Reading an antibody interface with a HIT domain protein, side chain by side chain

The starting design was an antibody Fv modelled against a helical stretch and neighbouring loops of a HIT domain-containing protein from Actinomycetes, with the heavy chain providing most of the interface. All structures and outcomes here were computed rather than measured, with each mutation judged by how its predicted interface scored.

Target sequence: MHAADAESMTTSALRFCPFCPAAPGGDPSEVDPADIVRRWASATAFYPRRRIIPGHVIVAPHAHVESGHRDPVVTGYAAACAAELADQLGYRQYNLIQSSGPCATQTVPHLHWHLVPRSPGDGLSLPWTPSQQRERAEAAA

Starting design: VH: QVQLVQSGAEVKKPGASVKVSCKAFGYTFADYYIHWVRQAPGQGLEWVGWIFVVIGKTNYAQKFQGRVTMTRDTSISTAYMELSRLRSDDTAVYYCARADSIKSPLDIWGQGTMVTVSS VL: DIQMTQSPSSVSASVGDRVTIACRASESIEKDLNWYQQRPGKAPQLLIYAADNLESGVPSRFSGSGSGTDFTLTINSLQPEDFATYYCQQSHSERRTFGGGTKLEIK

Here is the predicted structure of the unmutated complex.
């Protein structure tokens, strides 16, 4: 939901994009400064409120673009920042995930990459993880 | 105040090159695309290309491929367009303008730079 | 590249008139169409973006509509300052294109 034009619940005030950076003299960012991991010229990395696992970071470009297909160039820039951050943090096994639209579980309409570090036995499922495939096969039966 | 200020008018001979500058004020230059658009006397607007400032990636209209180079210097918030092998039909006002994403409008324009190509 | 066809190329009108300018894309551009006004001797200025959103500071007598391939700019109750040239531009493709322009002249 874009910040300046948002109305959501009957009691809600205008909502700002939580991932947009604070502008000089403008609305403050909703990203807590204590959660910021790194800043680039046009992107910021920060810890999400609800981490999937320890070390989960979000990398969001400063430009307000809703989804990757709306600006492939900004998408690629932010992905490169995420890969650079993975190297800096020593992440050698990880997933980079971008979700677009509600079917893909996007809840913040500001393009972002999830950088999710992986380790043996971490319990995180993907669509092709054997346990996830068994659950889908069992639900179908 | 957000604005784009361009370099002054140029007179060039056919075969020469011209480099026009576009200095940004009042906003974070690196976050934006800078587009270049030209307008020959009495004619419509013609898109030349864009540069994504933070990384310097460019995209040019097909008719200018091989003759145009767009660059920037982030330390002085300035974008450049260089057009080589000038012809008389390159005589035009050249505008810079910004966009905050690849599909967003050109919301702020420079004042324009007249480039005259004559023998 | 996406071709943008703008019509009419010119129109004569009086103060107070309603004017409609059309813009057609050679393929669907969804709502990625922008309108600019250019007064004589001046740089273009953004009027409308994403087909139907009025830019801040633009008078409400201007409006835009359309999606896909067919788009319209409407000016209600023309004022003297509205006599200018109007351009549509698609921003759907990475390579943008402008319509040929519509010159709005005083009758």
């Amino acid at each position: 939901m874009h910040a300046a034009d948002a109305e959501s619940m009957t009691t809600s005030a205008l909502r700002f994009c939580p991932f947009c950076p604070a502008a000089p003299g403008g609305d403050p960012s909703e990203v807590d400064p204590a959660d910021i991991v790194r800043r680039w010229a046009s992107a910021t990395a920060f810890y999400p409120r609800r981490r999937i696992i320890p070390g989960h970071v979000i990398v969001a470009p400063h430009a307000h673009v809703e989804s990757g297909h709306r600006d492939p160039v900004v998408t690629g820039y932010a992905a490169a920042c995420a890969a650079e951050l993975a190297d800096q943090l020593g992440y050698r096994q990880y997933n980079l995930i971008q979700s677009s639209g509600p079917c893909a579980t996007q809840t913040v309409p500001h393009l972002h990459w999830h950088l999710v570090p992986r380790s043996p036995g971490d319990g995180l499922s993907l669509p092709w993880t054997p346990s996830q495939q068994r659950e889908r096969a069992e639900a179908a039966a | 105040q957000v604005q784009l200020v361009q370099s002054g008018a140029e007179v060039k001979k056919p075969g020469a090159s011209v480099k026009v500058s576009c200095k940004a004020f009042g906003y974070t230059f690196a976050d934006y695309y800078i587009h270049w658009v030209r307008q020959a006397p009495g004619q419509g607007l013609e898109w030349v290309g864009w540069i994504f400032v933070v990384i310097g990636k460019t995209n040019y209209a097909q008719k200018f491929q091989g003759r145009v180079t767009m660059t920037r210097d982030t330390s002085i918030s300035t974008a450049y367009m260089e057009l080589s092998r000038l012809r008389s039909d390159d005589t035009a006002v050249y505008y810079c303008a910004r966009a905050d994403s690849i599909k967003s409008p050109l919301d702020i324009w420079g004042q324009g730079t007249m480039v005259t190509v004559s023998s | 590249d996406i071709q943008m066809t703008q019509s009419p190329s010119s129109v004569s009108a009086s103060v107070g008139d309603r004017v409609t300018i059309a813009c057609r894309a050679s393929e669907s551009i969804e709502k990625d169409l922008n309108w600019y006004q250019q007064r004589p001797g001046k740089a273009p200025q953004l009027l409308i973006y994403a087909a139907d959103n009025l830019e801040s500071g633009v008078p409400s007598r201007f409006s835009g509509s359309g999606s896909g391939t067919d788009f319209t700019l409407t000016i209600n109750s023309l004022q003297p300052e509205d006599f200018a040239t109007y351009y549509c531009q698609q921003s759907h493709s990475e390579r943008r294109t402008f319509g040929g322009g519509t010159k709005l002249e005083i009758k």

Residues are numbered sequentially along each chain, without an antibody numbering scheme. In CDR-H1, the backbone of heavy A30 hydrogen-bonded to target S42, while heavy D31 bonded to target S42 and H62, and heavy Y33 to target D71. In CDR-H2, heavy F52, V54, I55 and K57 together covered a hydrophobic patch formed by target V73, V74 and Y77. From CDR-H3, heavy I102 and K103 met target D71 and R70, respectively. Light E30 and D32 formed salt bridges with that same arginine.

Each variant was built on the template, meaning the best design up to that point.

The first variant combined heavy K103G with light D32N. The lysine had rested against target R70 despite their shared positive charge, and the aspartate had offered that arginine an opposite charge. The variant scored far below the template and was set aside. It could not be placed reliably on the target, so its contacts were unknown. Losing the salt bridge, losing the lysine's packing or loosening the loop with glycine could each have contributed.

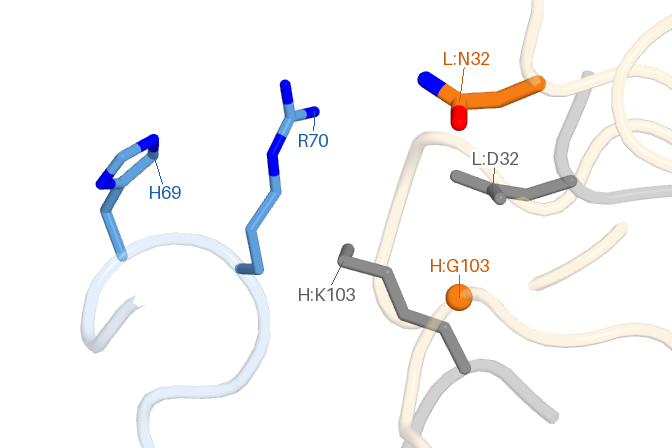
Heavy K103G and light D32N are shown near target H69 and R70, with old side chains in gray, new ones in orange and target residues in blue. These views use one predicted model apiece and draw its polar contacts as dashes; the text follows the consensus of the predictions, so the two can differ.

Heavy V54W replaced a small, branched side chain that lay against target S42 and Y77. The modelled interface deteriorated sharply, and valine stayed. No dependable pose emerged, but a plausible explanation is that tryptophan was too large for the space. A hydrophobic residue has to match the shape of a site as well as its chemistry.

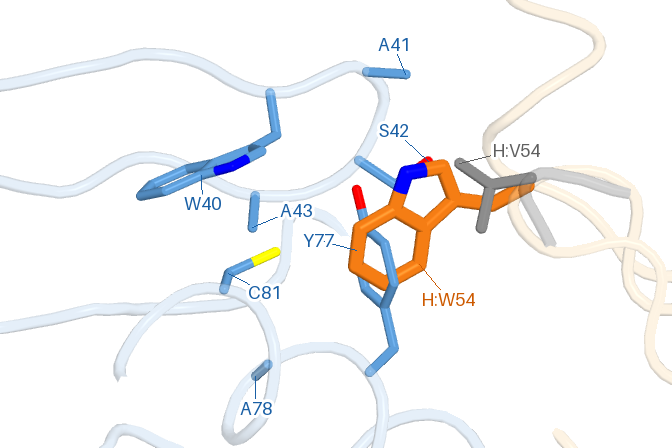
Heavy V54W is shown near target S42, Y77 and their neighbours, with the variant laid onto the template's pose.

Light E55Q removed a negative charge from a CDR-L2 residue that had no consistent contact with the target. Predicted affinity was essentially unchanged, and the template was retained. The glutamine found no lasting partner either, which probably explains why the charge mattered so little.

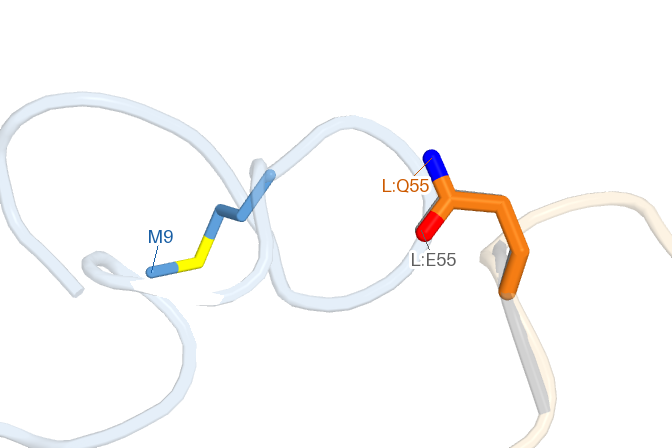
Light E55Q is shown with target M9, with the template laid onto the variant's pose.

Heavy Y33H and heavy V54N came together. The tyrosine had hydrogen-bonded to target D71 and leaned on both D71 and V73, while the valine had touched target S42 and Y77. This pair was expected to reduce affinity greatly and was not kept. The placement of the variant was too uncertain to interpret. Histidine may have been too short to preserve the hydrogen bond, and asparagine too polar to replace valine against an aromatic ring, but their effects could not be separated.

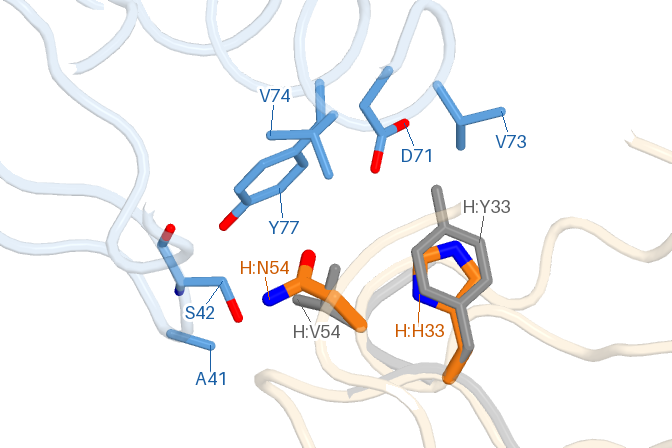
Heavy Y33H and V54N are shown near target S42, D71, V73 and Y77, with the variant laid onto the template's pose.

In CDR-H3, heavy D100E lengthened an acidic side chain that had only grazed target A63. The modelled interface improved, and this variant became the template. The glutamate lay against target A63 and H64 and hydrogen-bonded to the H64 backbone, while heavy I102 gained contact with target V73. Because the charge was the same, the likely advantage was reach: an extra methylene group let the carboxylate arrive at the target's loop.

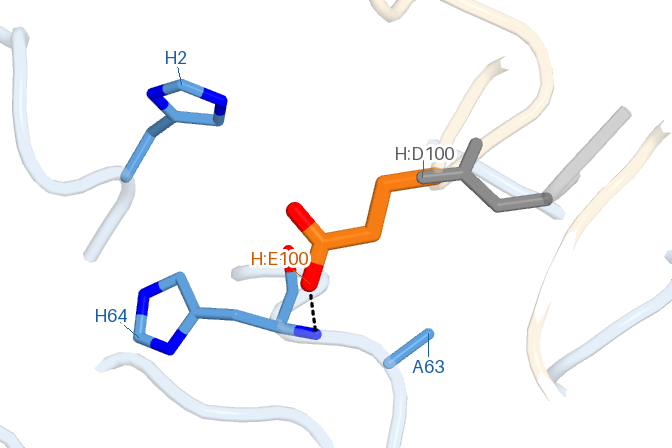
Heavy D100E is shown with target H2, A63 and H64.

The next variant paired light Y49F, in the framework, with light N53L, in CDR-L2. Neither original residue had engaged the target consistently. It scored about level with the template and was not carried forward. Light F49 still lacked a stable contact, but light L53 met target M9, the pose shifted, and heavy F52 reached target Y77. These added contacts brought no clear benefit, a reminder that more touching surface need not mean a better prediction.

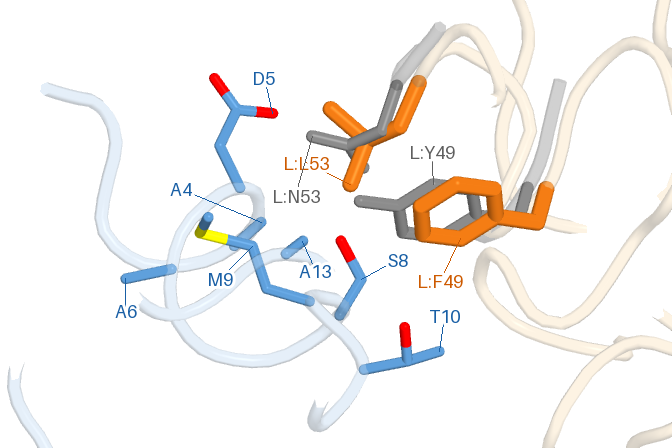
Light Y49F and N53L are shown beside target M9 and nearby residues of the target's N-terminal segment.

Heavy K103R exchanged one basic residue for another where the lysine pressed against target R70. The modelled interface held steady, so lysine remained. Arginine kept both the packing and the close approach of like charges, apparently preserving the same balance between contact and repulsion.

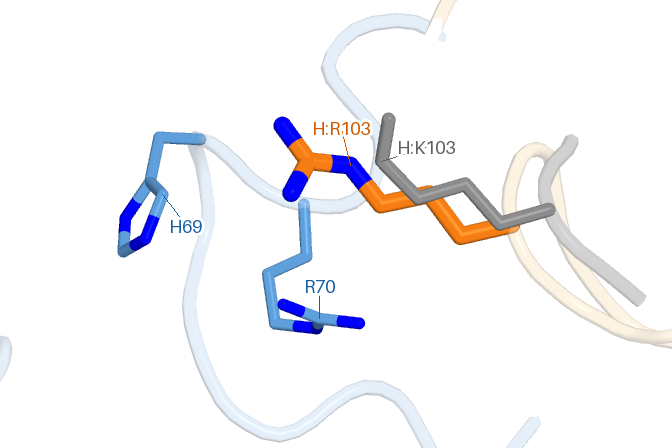
Heavy K103R is shown beside target H69 and R70.

Heavy D31N was then combined with heavy K103S. The aspartate had hydrogen-bonded to target S42 and H62 and rested on the histidine, while the lysine had flanked target R70. Expected affinity fell steeply, and both mutations were dropped. There was no trustworthy pose to inspect. A neutral amide may have been a poorer hydrogen-bond partner than the carboxylate, or serine too short to reach the arginine. Both variants that put a very small residue at heavy 103 fared badly, but each also removed an acid, leaving the cause unresolved.

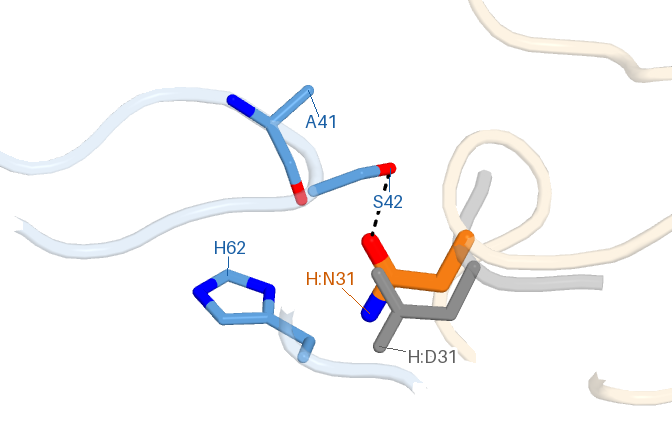
Heavy D31N is shown near target A41, S42 and H62.

Another variant joined heavy F52Y with heavy I102L. The phenylalanine had covered target V73 and V74. The isoleucine had touched target D71 and V73, with its backbone hydrogen-bonded to D71. Together the mutations were expected to enhance affinity, and both entered the template alongside heavy E100. Heavy Y52 kept the valine contacts and extended to target Y77. Heavy L102 retained the bond and packing at target D71 but left V73, and heavy S101 eased away from target D71. Broader aromatic coverage of the helix may explain the gain, although neither mutation was tried alone.

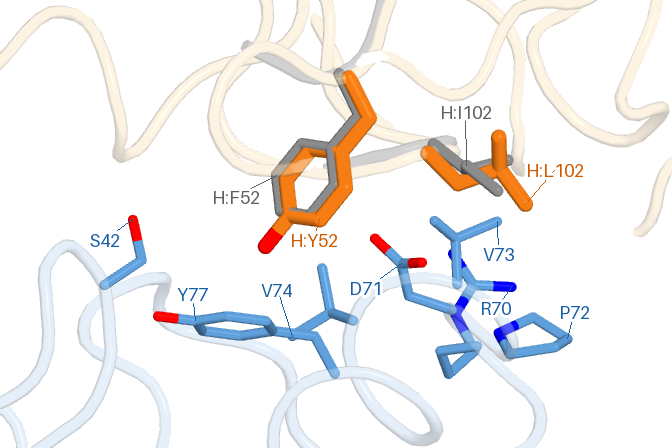
Heavy F52Y and I102L are shown with target D71, V73, V74, Y77 and surrounding residues.

Heavy L102K introduced a positive charge where leucine lay against target D71 and bonded to it through the backbone. This variant scored far below the template, and leucine was retained. Lysine preserved those local contacts but formed no salt bridge with the aspartate. Elsewhere, heavy Y33 lost contact with target V73, and heavy Y52 with target Y77. The lysine may have disturbed the neighbouring hydrophobic packing, or shed water without gaining a charge partner in return.

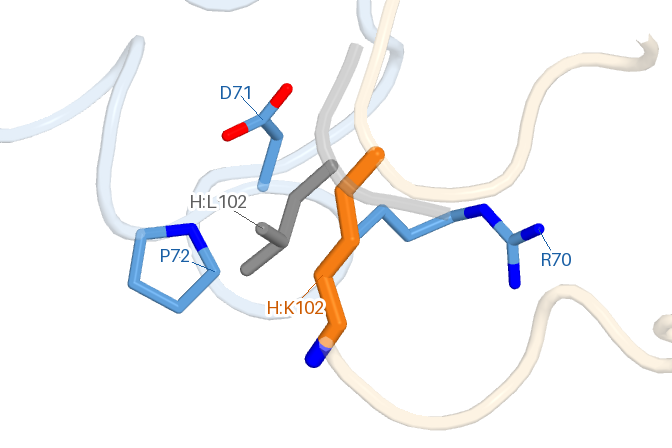
Heavy L102K is shown beside target R70, D71 and P72.

Heavy Y52I put a branched aliphatic side chain in place of the ring spanning target V73, V74 and Y77. The modelled interface deteriorated, so tyrosine stayed. Isoleucine reached only target V73, and heavy Y33 lost its own contact with that valine. Hydrophobicity alone seemed insufficient here, since both phenylalanine and tyrosine had covered more of the helix with their broad rings.

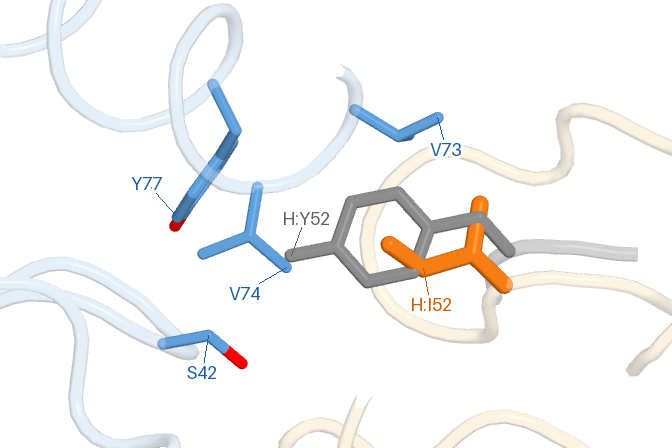
Heavy Y52I is shown with target S42, V73, V74 and Y77.

Heavy D31T changed the aspartate that hydrogen-bonded to target S42 and H62. The mutation was expected to reduce affinity and was left out. Threonine lay against target H62 and A63 and bonded to target S42 through its own backbone, but the hydrogen bond to H62 was gone. Heavy E100 also lost its packing against target H64. The likeliest reading is that simple contact could not replace the carboxylate's polar interactions.

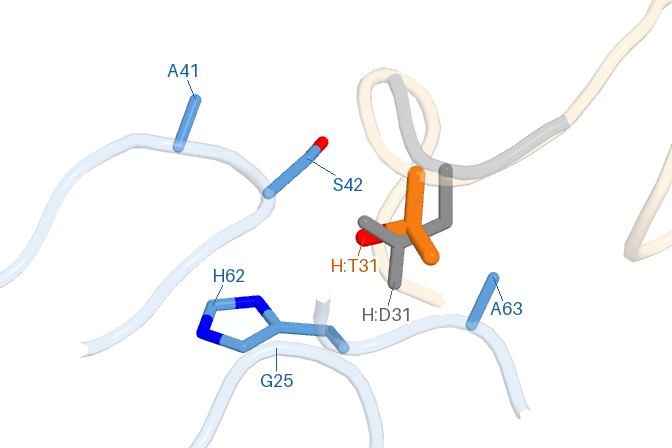
Heavy D31T is shown with target G25, A41, S42, H62 and A63.

Heavy S101T added a methyl group to a residue that only brushed target V65 and D71. Predicted affinity hardly moved, and serine was kept. Threonine settled against target V65, while heavy E100 again lost its packing against target H64. The gain and loss may have cancelled, or both may have been minor.

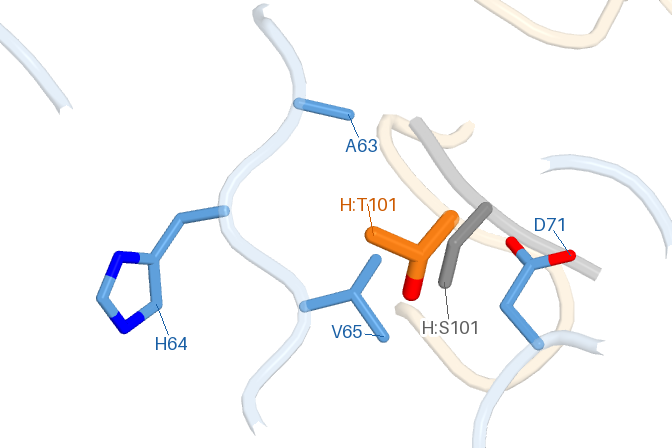
Heavy S101T is shown near target A63, H64, V65 and D71.

Heavy K103H placed a mostly neutral ring where lysine had lain beside the positive charge of target R70. The variant scored on a par with the template and did not replace it. Histidine maintained the packing, avoided the like-charge pairing and hydrogen-bonded to the backbone of target R70. The contacts did not explain why this brought no gain. The similar results for lysine, arginine and histidine suggested that charge at this position mattered little.

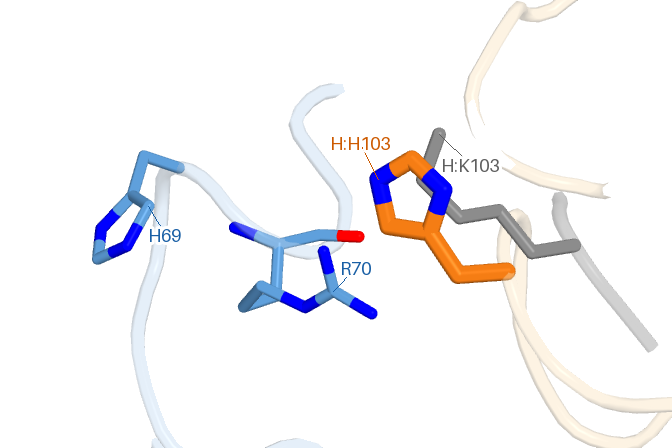
Heavy K103H is shown beside target H69 and R70.

The best design overall carried heavy F52Y, D100E and I102L, with the light chain unchanged. It scored far above the starting design, although its interface was predicted with only moderate confidence.

Final design: VH: QVQLVQSGAEVKKPGASVKVSCKAFGYTFADYYIHWVRQAPGQGLEWVGWIYVVIGKTNYAQKFQGRVTMTRDTSISTAYMELSRLRSDDTAVYYCARAESLKSPLDIWGQGTMVTVSS VL: DIQMTQSPSSVSASVGDRVTIACRASESIEKDLNWYQQRPGKAPQLLIYAADNLESGVPSRFSGSGSGTDFTLTINSLQPEDFATYYCQQSHSERRTFGGGTKLEIK

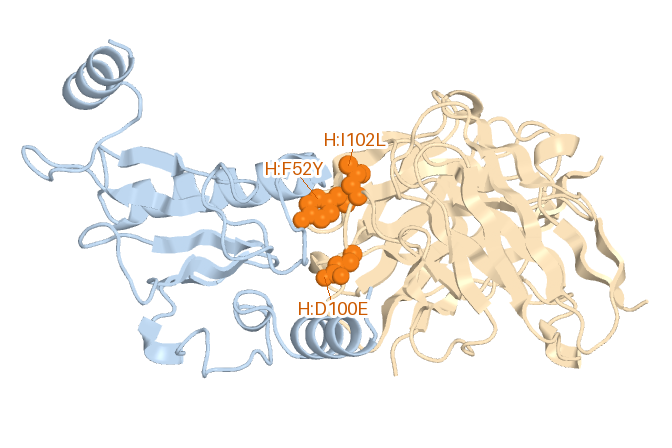
The whole final complex is shown with the target in pale blue, the binder in pale orange and the side chains that differ from the start as orange spheres.

For this target, the predictions favored hydrophobic coverage of the helix with well-placed polar groups around it. Target V73, V74 and Y77 were best served by an aromatic ring at heavy 52, supported by compact heavy V54 and by heavy I55. The target's loops favored aspartate at heavy 31, facing S42 and H62, and the longer glutamate at heavy 100, reaching the H64 backbone. At target D71, the preferred designs had an aliphatic residue at heavy 102 and kept heavy Y33. At target R70, they kept acidic light D32 and a sizeable side chain at heavy 103. The case for heavy Y33, light D32 and bulk at heavy 103 rested on paired mutations and was therefore less certain.

The predictions argued most directly against tryptophan at heavy 54 and lysine at heavy 102, and also against trading the ring at heavy 52 for isoleucine or the acid at heavy 31 for threonine.